User: The target is the ovomucoid-like protein from Galleriinae, possibly a single domain of it.

Target sequence: MDYKVLFLLALSVTCLSADETASSTCACPKIYAPVCASNGETYNSPCEFRCHAEEINLETGATIYIIRNGRCERE

Starting nanobody sequence: QVQLVESGGGLVQAGGSLRLSCAASGSTVSDNQVGWYRQAPGKQRELVAAILIRGRTNYADSVKGRFTISRDNAKNTVYLQMNSLKPGDTAVYYCNLFEFSDTSASEYWGQGTQVTVSS

The predicted pose of the binder on its target:
Amino acid sequence: MDYKVLFLLALSVTCLSADETASSTCACPKIYAPVCASNGETYNSPCEFRCHAEEINLETGATIYIIRNGRCERE
Amino acid sequence: QVQLVESGGGLVQAGGSLRLSCAASGSTVSDNQVGWYRQAPGKQRELVAAILIRGRTNYADSVKGRFTISRDNAKNTVYLQMNSLKPGDTAVYYCNLFEFSDTSASEYWGQGTQVTVSS
């Protein structure tokens, strides 16, 4: 049984529910509202920034923050 | 309409303390990212401290151990406690708020408050 195939199928169902207290998964709307973060990365939305910021803090202890709306490379 | 009003700046001798306040209206400090930035003459604006929605904080290396960011949700106000001030802390200090939704982030700034640290 391929773990990646099983995980993708389960993730598809989870994405349809799109919410809440899921332990380490982020359900973010598919929208493009980019923000530039202090780690130099552009995130496609504030939701995606918040999700990745939590992962970074768990893995490294670092806290990243939004430095401005839009992409890190100016429009 | 979101407004941020800074206060608490002034002239202080090196080694002294000040507490800056940022009173927000039209948005909440508990649900958003709020930060303090500073800009000295001829320099780029730099982050001093930020407090995030879950209360996690980030500090510039130059102020760690001396400055503390905090918030009072009942007063909708964010504070910057500045201790052991140095002449190099002289700058205009700006309050900044990012208001988040799933679909946007809006950026707001106060007008700034001057902090001058004399030798």
């Amino acid at each position: 049984m391929d773990y990646k195939v099983l995980f993708l199928l389960a993730l598809s169902v989870t994405c349809l529910s799109a919410d809440e207290t899921a332990s380490s998964t982020c359900a973010c709307p598919k929208i493009y509202a980019p923000v530039c973060a202090s780690n130099g990365e552009t995130y496609n939305s504030p939701c995606e920034f918040r999700c990745h910021a939590e992962e970074i803090n768990l893995e490294t202890g670092a806290t990243i923050y939004i430095i401005r709306n839009g992409r890190c490379e100016r429009e | 309409q979101v407004q941020l009003v800074e206060s608490g700046g002034g002239l202080v001798q090196a080694g002294g303390s000040l507490r800056l306040s940022c009173a927000a209206s039209g948005s909440t400090v508990s649900d958003n990212q709020v930060g303090w930035y500073r800009q000295a003459p001829g320099k780029q604006r730099e982050l001093v401290a930020a407090i995030l929605i879950r209360g996690r904080t980030n500090y510039a290396d130059s102020v760690k151990g001396r400055f503390t960011i905090s918030r009072d949700n009942a007063k909708n106000t964010v504070y910057l406690q500045m201790n052991s001030l140095k002449p190099g802390d002289t700058a205009v200090y700006y309050c900044n708020l990012f208001e988040f939704s799933d679909t946007s982030a809006s950026e707001y700034w106060g007008q700034g408050t001057q902090v001058t640290v004399s030798s």

Advisor: Every structure here, and every gain, loss or tie in binding, is computed rather than measured.

User: In the first round, does A50D make the nanobody bind better?

Advisor: No, it is predicted to bind worse. Binder Ala50, in CDR2, grazes target Tyr65, and with aspartate there is no reliable model of the complex. A charge beside that aromatic ring may be costly to bury.

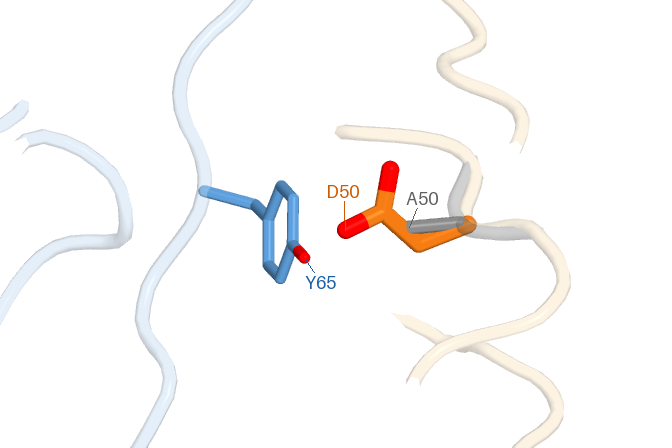
A50D overlaid on the earlier pose, with the old side chain gray, the new one orange and target Tyr65 blue. The close-ups each come from a single predicted structure, whose polar contacts are dashed; only those that persist from model to model count as bonds in the text.

User: Say what S101G with S106D does to the interaction.

Advisor: Nothing notable; the predicted interaction holds. These CDR3 serines only brush the target, Ser101 at its Pro46 and Ser106 at its Asn69. Neither replacement keeps a steady contact, suggesting that those touches contribute little.

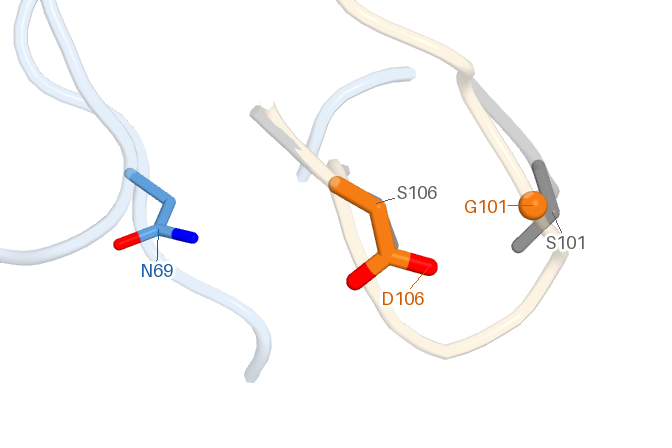
S101G and S106D, with target Asn69.

User: For N58T, which way does binding move?

Advisor: Neither way, by the prediction. In CDR2, binder Asn58 hydrogen-bonds to the backbone of target Thr63 and lies against Thr63 and Tyr65. Threonine loses the bond but keeps the packing, and binder Arg56 now meets target Thr63, perhaps compensating.

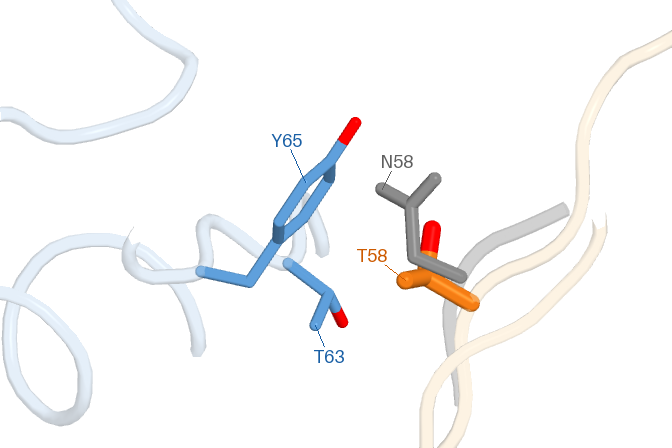
N58T, with target Thr63 and Tyr65.

User: What's Q33L likely to do to binding?

Advisor: It is expected to diminish it. Binder Gln33, in CDR1, rests against target Tyr65 and Ile66 and hydrogen-bonds to the latter's backbone. Leucine is similar in size, but its side chain cannot make that bond, which may be why no convincing complex emerges.

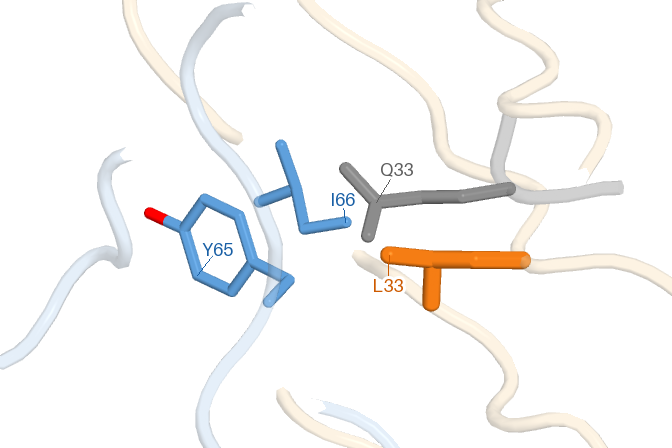
Q33L, with target Tyr65 and Ile66.

User: True or false: L52F with D102S would impair recognition.

Advisor: True, as modelled. Binder Leu52, in CDR2, sits against target Thr63, while Asp102, in CDR3, skims target Pro29, Ile31, Ser45 and Pro46. The variant cannot be placed with confidence. Either the added bulk or the lost charge could be responsible.

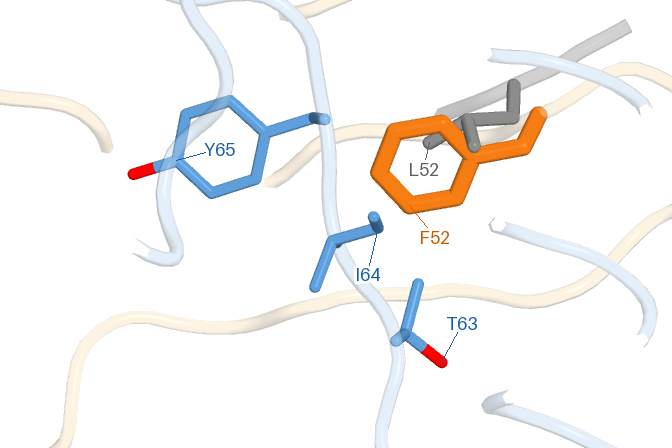
L52F, with target Thr63, Ile64 and Tyr65.

User: How does L52W with S101Y compare with the running best in affinity?

Advisor: Its predicted affinity falls short. Large rings replace binder Leu52, against target Thr63, and binder Ser101, just touching target Pro46, and the binding mode becomes uncertain. Crowding at binder position 52 would fit both aromatic substitutions there, though neither comes alone.

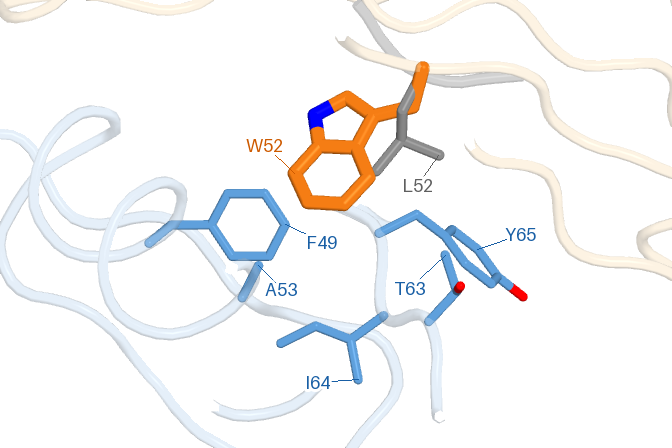
L52W, with target Phe49, Ala53, Thr63, Ile64 and Tyr65.

User: Does Q33F make it bind better?

Advisor: No, computed binding is worse, with no dependable placement on the target. Like leucine, phenylalanine lacks the amide that binder Gln33 offers the backbone of target Ile66. Hydrophobic surface beside target Tyr65 seems a poor substitute for that bond.

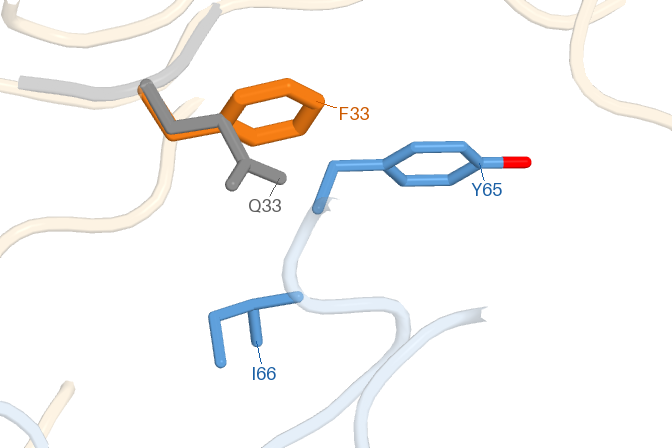
Q33F overlaid on the earlier pose, with target Tyr65 and Ile66.

User: Say what S106F does to the interaction.

Advisor: The modelled interaction stays about the same. Phenylalanine grazes target Asn69 just as serine does, so the ring apparently finds little to grip. Binder Asp102 gains packing against target Cys47, without evident benefit.

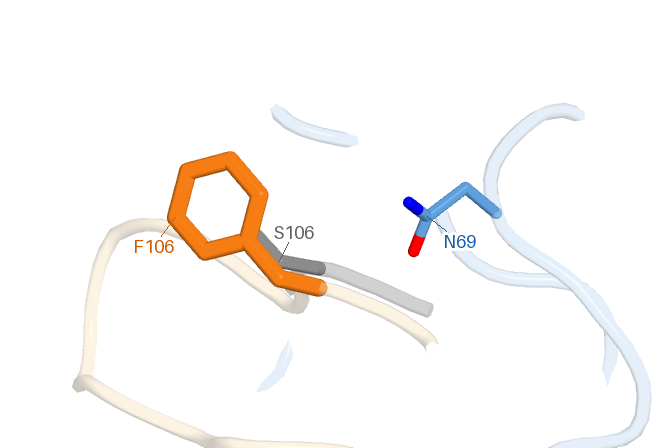
S106F, with target Asn69.

User: For S104A, give the direction of any change in binding.

Advisor: No real change is predicted. Binder Ser104, in CDR3, lightly touches target Ala33 and Pro46, and alanine keeps only the first contact. The hydroxyl looks dispensable.

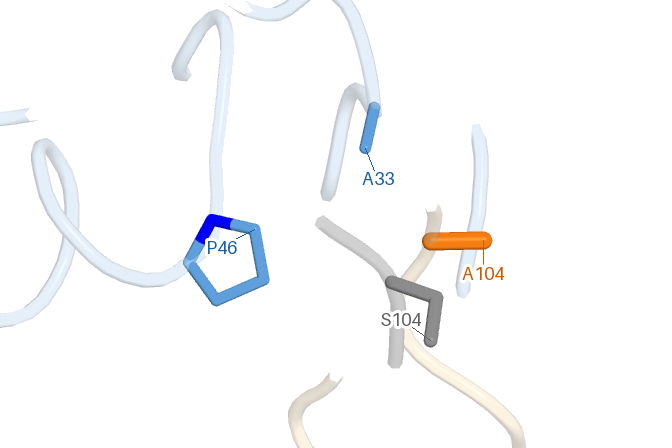
S104A, with target Ala33 and Pro46.

User: What's S106D alone likely to do?

Advisor: It is expected to enhance binding, and this variant replaces the starting design as the running best. Aspartate still only brushes target Asn69, and binder Phe100 loses its packing against target Pro46, so the contacts don't explain the gain. The earlier tie suggests that S101G offsets the benefit when the two are paired.

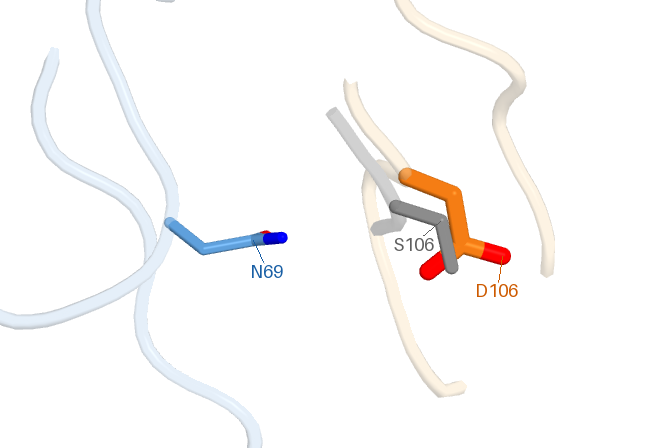
S106D, with target Asn69.

User: True or false: adding I53W would impair recognition.

Advisor: False; predicted recognition improves greatly, and I53W joins S106D in the running best. Binder Ile53, in CDR2, has no consistent contact. Tryptophan lies against Phe49, Arg50 and Ala53 of the target's helix and hydrogen-bonds to its Glu54. The indole probably suits this spot by combining a broad packing face with an NH donor. Binder Phe100 also gains contact with target Phe49 and Arg50.

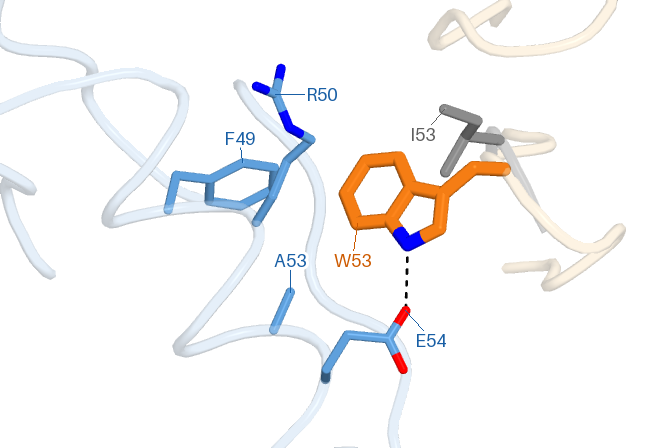
I53W, with target Phe49, Arg50, Ala53 and Glu54.

User: How does W53I with R56H compare with the running best?

Advisor: It falls far short in predicted affinity. Back as isoleucine, binder residue 53 touches only target Arg50. Nearby in CDR2, histidine loses Arg56's salt bridge to target Glu54, though it keeps the hydrogen bond and packing with target Asn57 and adds packing with Thr63. Given the previous round, losing tryptophan probably explains much of the drop.

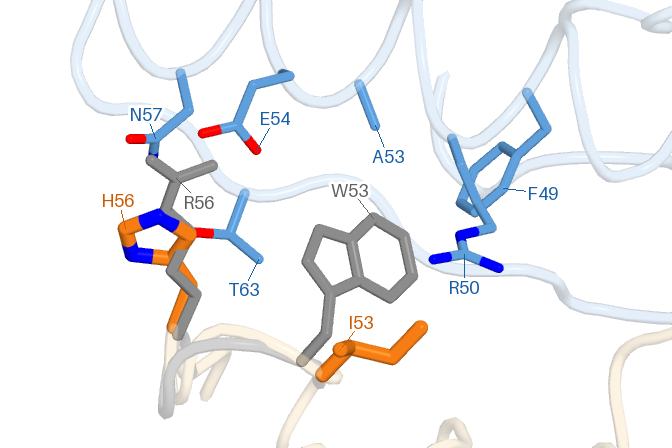
W53I and R56H, with target Phe49, Arg50, Ala53, Glu54, Asn57 and Thr63.

User: Does T57N with S104I make it bind better?

Advisor: No, it is modelled to bind worse. Binder residue 57, in CDR2, bonds to target Thr63 through its own backbone either way, and binder residue 104 still skims target Pro46. Elsewhere CDR3 even gains contacts with target Pro29, Pro46 and Cys47, so the contacts leave this loss unexplained.

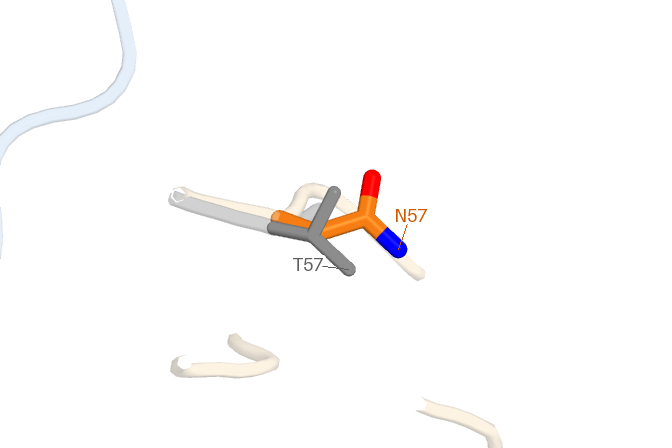
T57N, with no target residue close enough to draw.

User: Say what R56N with F100I does to the interaction.

Advisor: It tightens the predicted interaction, and both mutations enter the running best. Binder Asn56 gives up the salt bridge to target Glu54 and the hydrogen bond to target Asn57, but stays against Asn57 and bonds to target Thr63. In CDR3, Ile100 keeps phenylalanine's packing with target Arg50 and Ile66 while leaving Phe49. Binder Trp53 and Arg54 now press against target Glu54, and binder Asp102 against target Pro29. Smaller side chains may let their neighbours settle closer, but neither mutation can take sole credit.

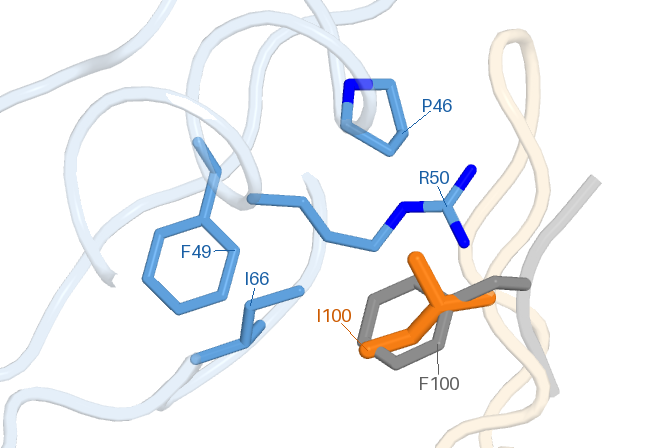
F100I, with target Pro46, Phe49, Arg50 and Ile66.

User: For F98Y with S101P, which way does binding move?

Advisor: Downward: computed binding deteriorates. Binder Phe98, in CDR3, lies across target Ile66, Ile67 and Arg68. Tyrosine gains a hydrogen bond to the backbone of target Asn69 but loses Ile67. Proline keeps serine's faint contacts with target Pro46, Cys47 and Arg50. Binder Ile100 gains a backbone bond to target Arg50 but leaves Ile66, and binder Ala105 leaves target Pro46. The new bonds may not repay the lost packing, or proline may strain the loop.

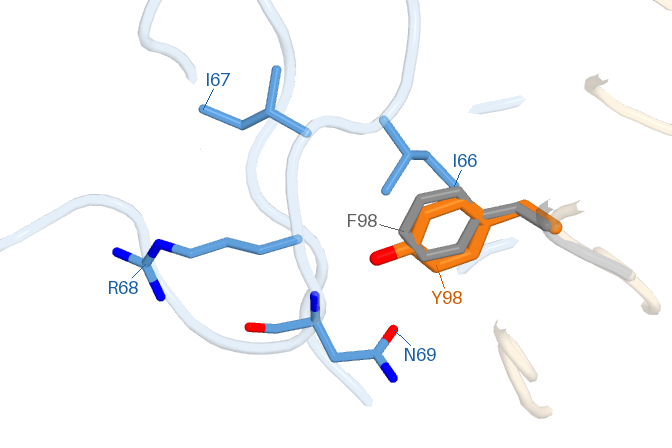
F98Y, with target Ile66, Ile67, Arg68 and Asn69.

User: What's N58S likely to do to binding?

Advisor: Likely nothing, by the prediction. Like threonine, serine stays against target Thr63 and Tyr65 without asparagine's bond to the Thr63 backbone, so that bond appears optional. Binder Ile100 also gains a backbone bond to target Arg50. The running best keeps Asn58.

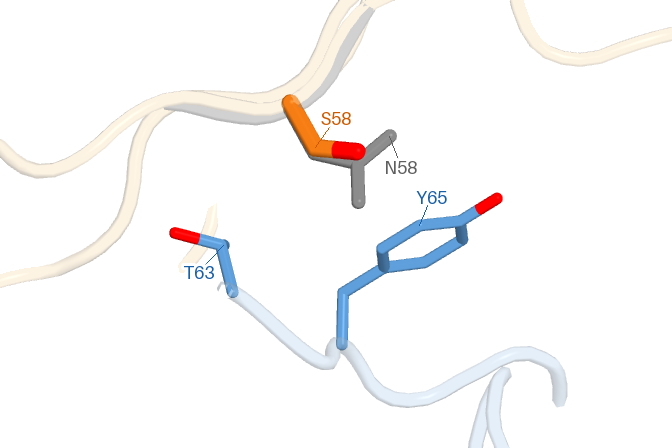
N58S, with target Thr63 and Tyr65.

User: True or false: L52F with S104G would impair recognition.

Advisor: True, and the predicted loss is large. Phenylalanine adds target Tyr65 to leucine's contact with Thr63, while glycine brushes target Ala33 and Asn69 as well as Pro46. Despite some new contacts elsewhere, binder Trp53 loses its packing against target Glu54, and binder Asp102 loses target Pro29 and its backbone bond with Cys47. The ring may shift the interface, consistent with the earlier aromatics there, though glycine could also loosen CDR3.

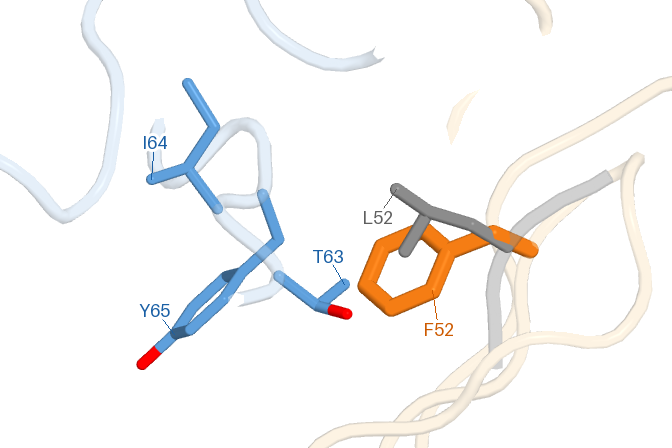
L52F, with target Thr63, Ile64 and Tyr65.

User: Which design is best overall?

Advisor: The one carrying I53W, R56N, F100I and S106D. It is predicted to bind far better than the start, with a confidently modelled interface.

Final sequence: QVQLVESGGGLVQAGGSLRLSCAASGSTVSDNQVGWYRQAPGKQRELVAAILWRGNTNYADSVKGRFTISRDNAKNTVYLQMNSLKPGDTAVYYCNLFEISDTSADEYWGQGTQVTVSS

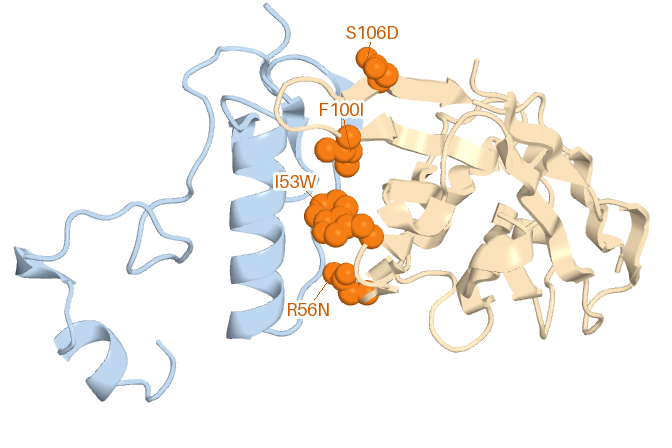
The final complex, with the target pale blue, the binder pale orange and the side chains that differ from the start as orange spheres.

User: What does this target want from a binder?

Advisor: The predictions most clearly favor tryptophan at binder position 53, covering the target's helix and bonding to its Glu54, which also forms a salt bridge with binder Arg54. Along the target's stretch from Thr63 to Arg68, they favor binder Gln33 for its hydrogen bond, and Leu52 and Phe98 for hydrophobic packing. Framework Leu47 meets target Tyr65, while binder Asp102 bonds to the backbone of target Cys47 and pairs with Arg50.

They also favor the binder's smaller Asn56 and Ile100 as a pair, and Asp106 for unclear reasons. Binder position 58 tolerates serine or threonine, and 104 tolerates alanine.

They disfavor aspartate at binder position 50 and leucine or phenylalanine at 33. Aromatic rings at 52 also look worth avoiding, as do F98Y with S101P and T57N with S104I, although that evidence comes only from paired mutations.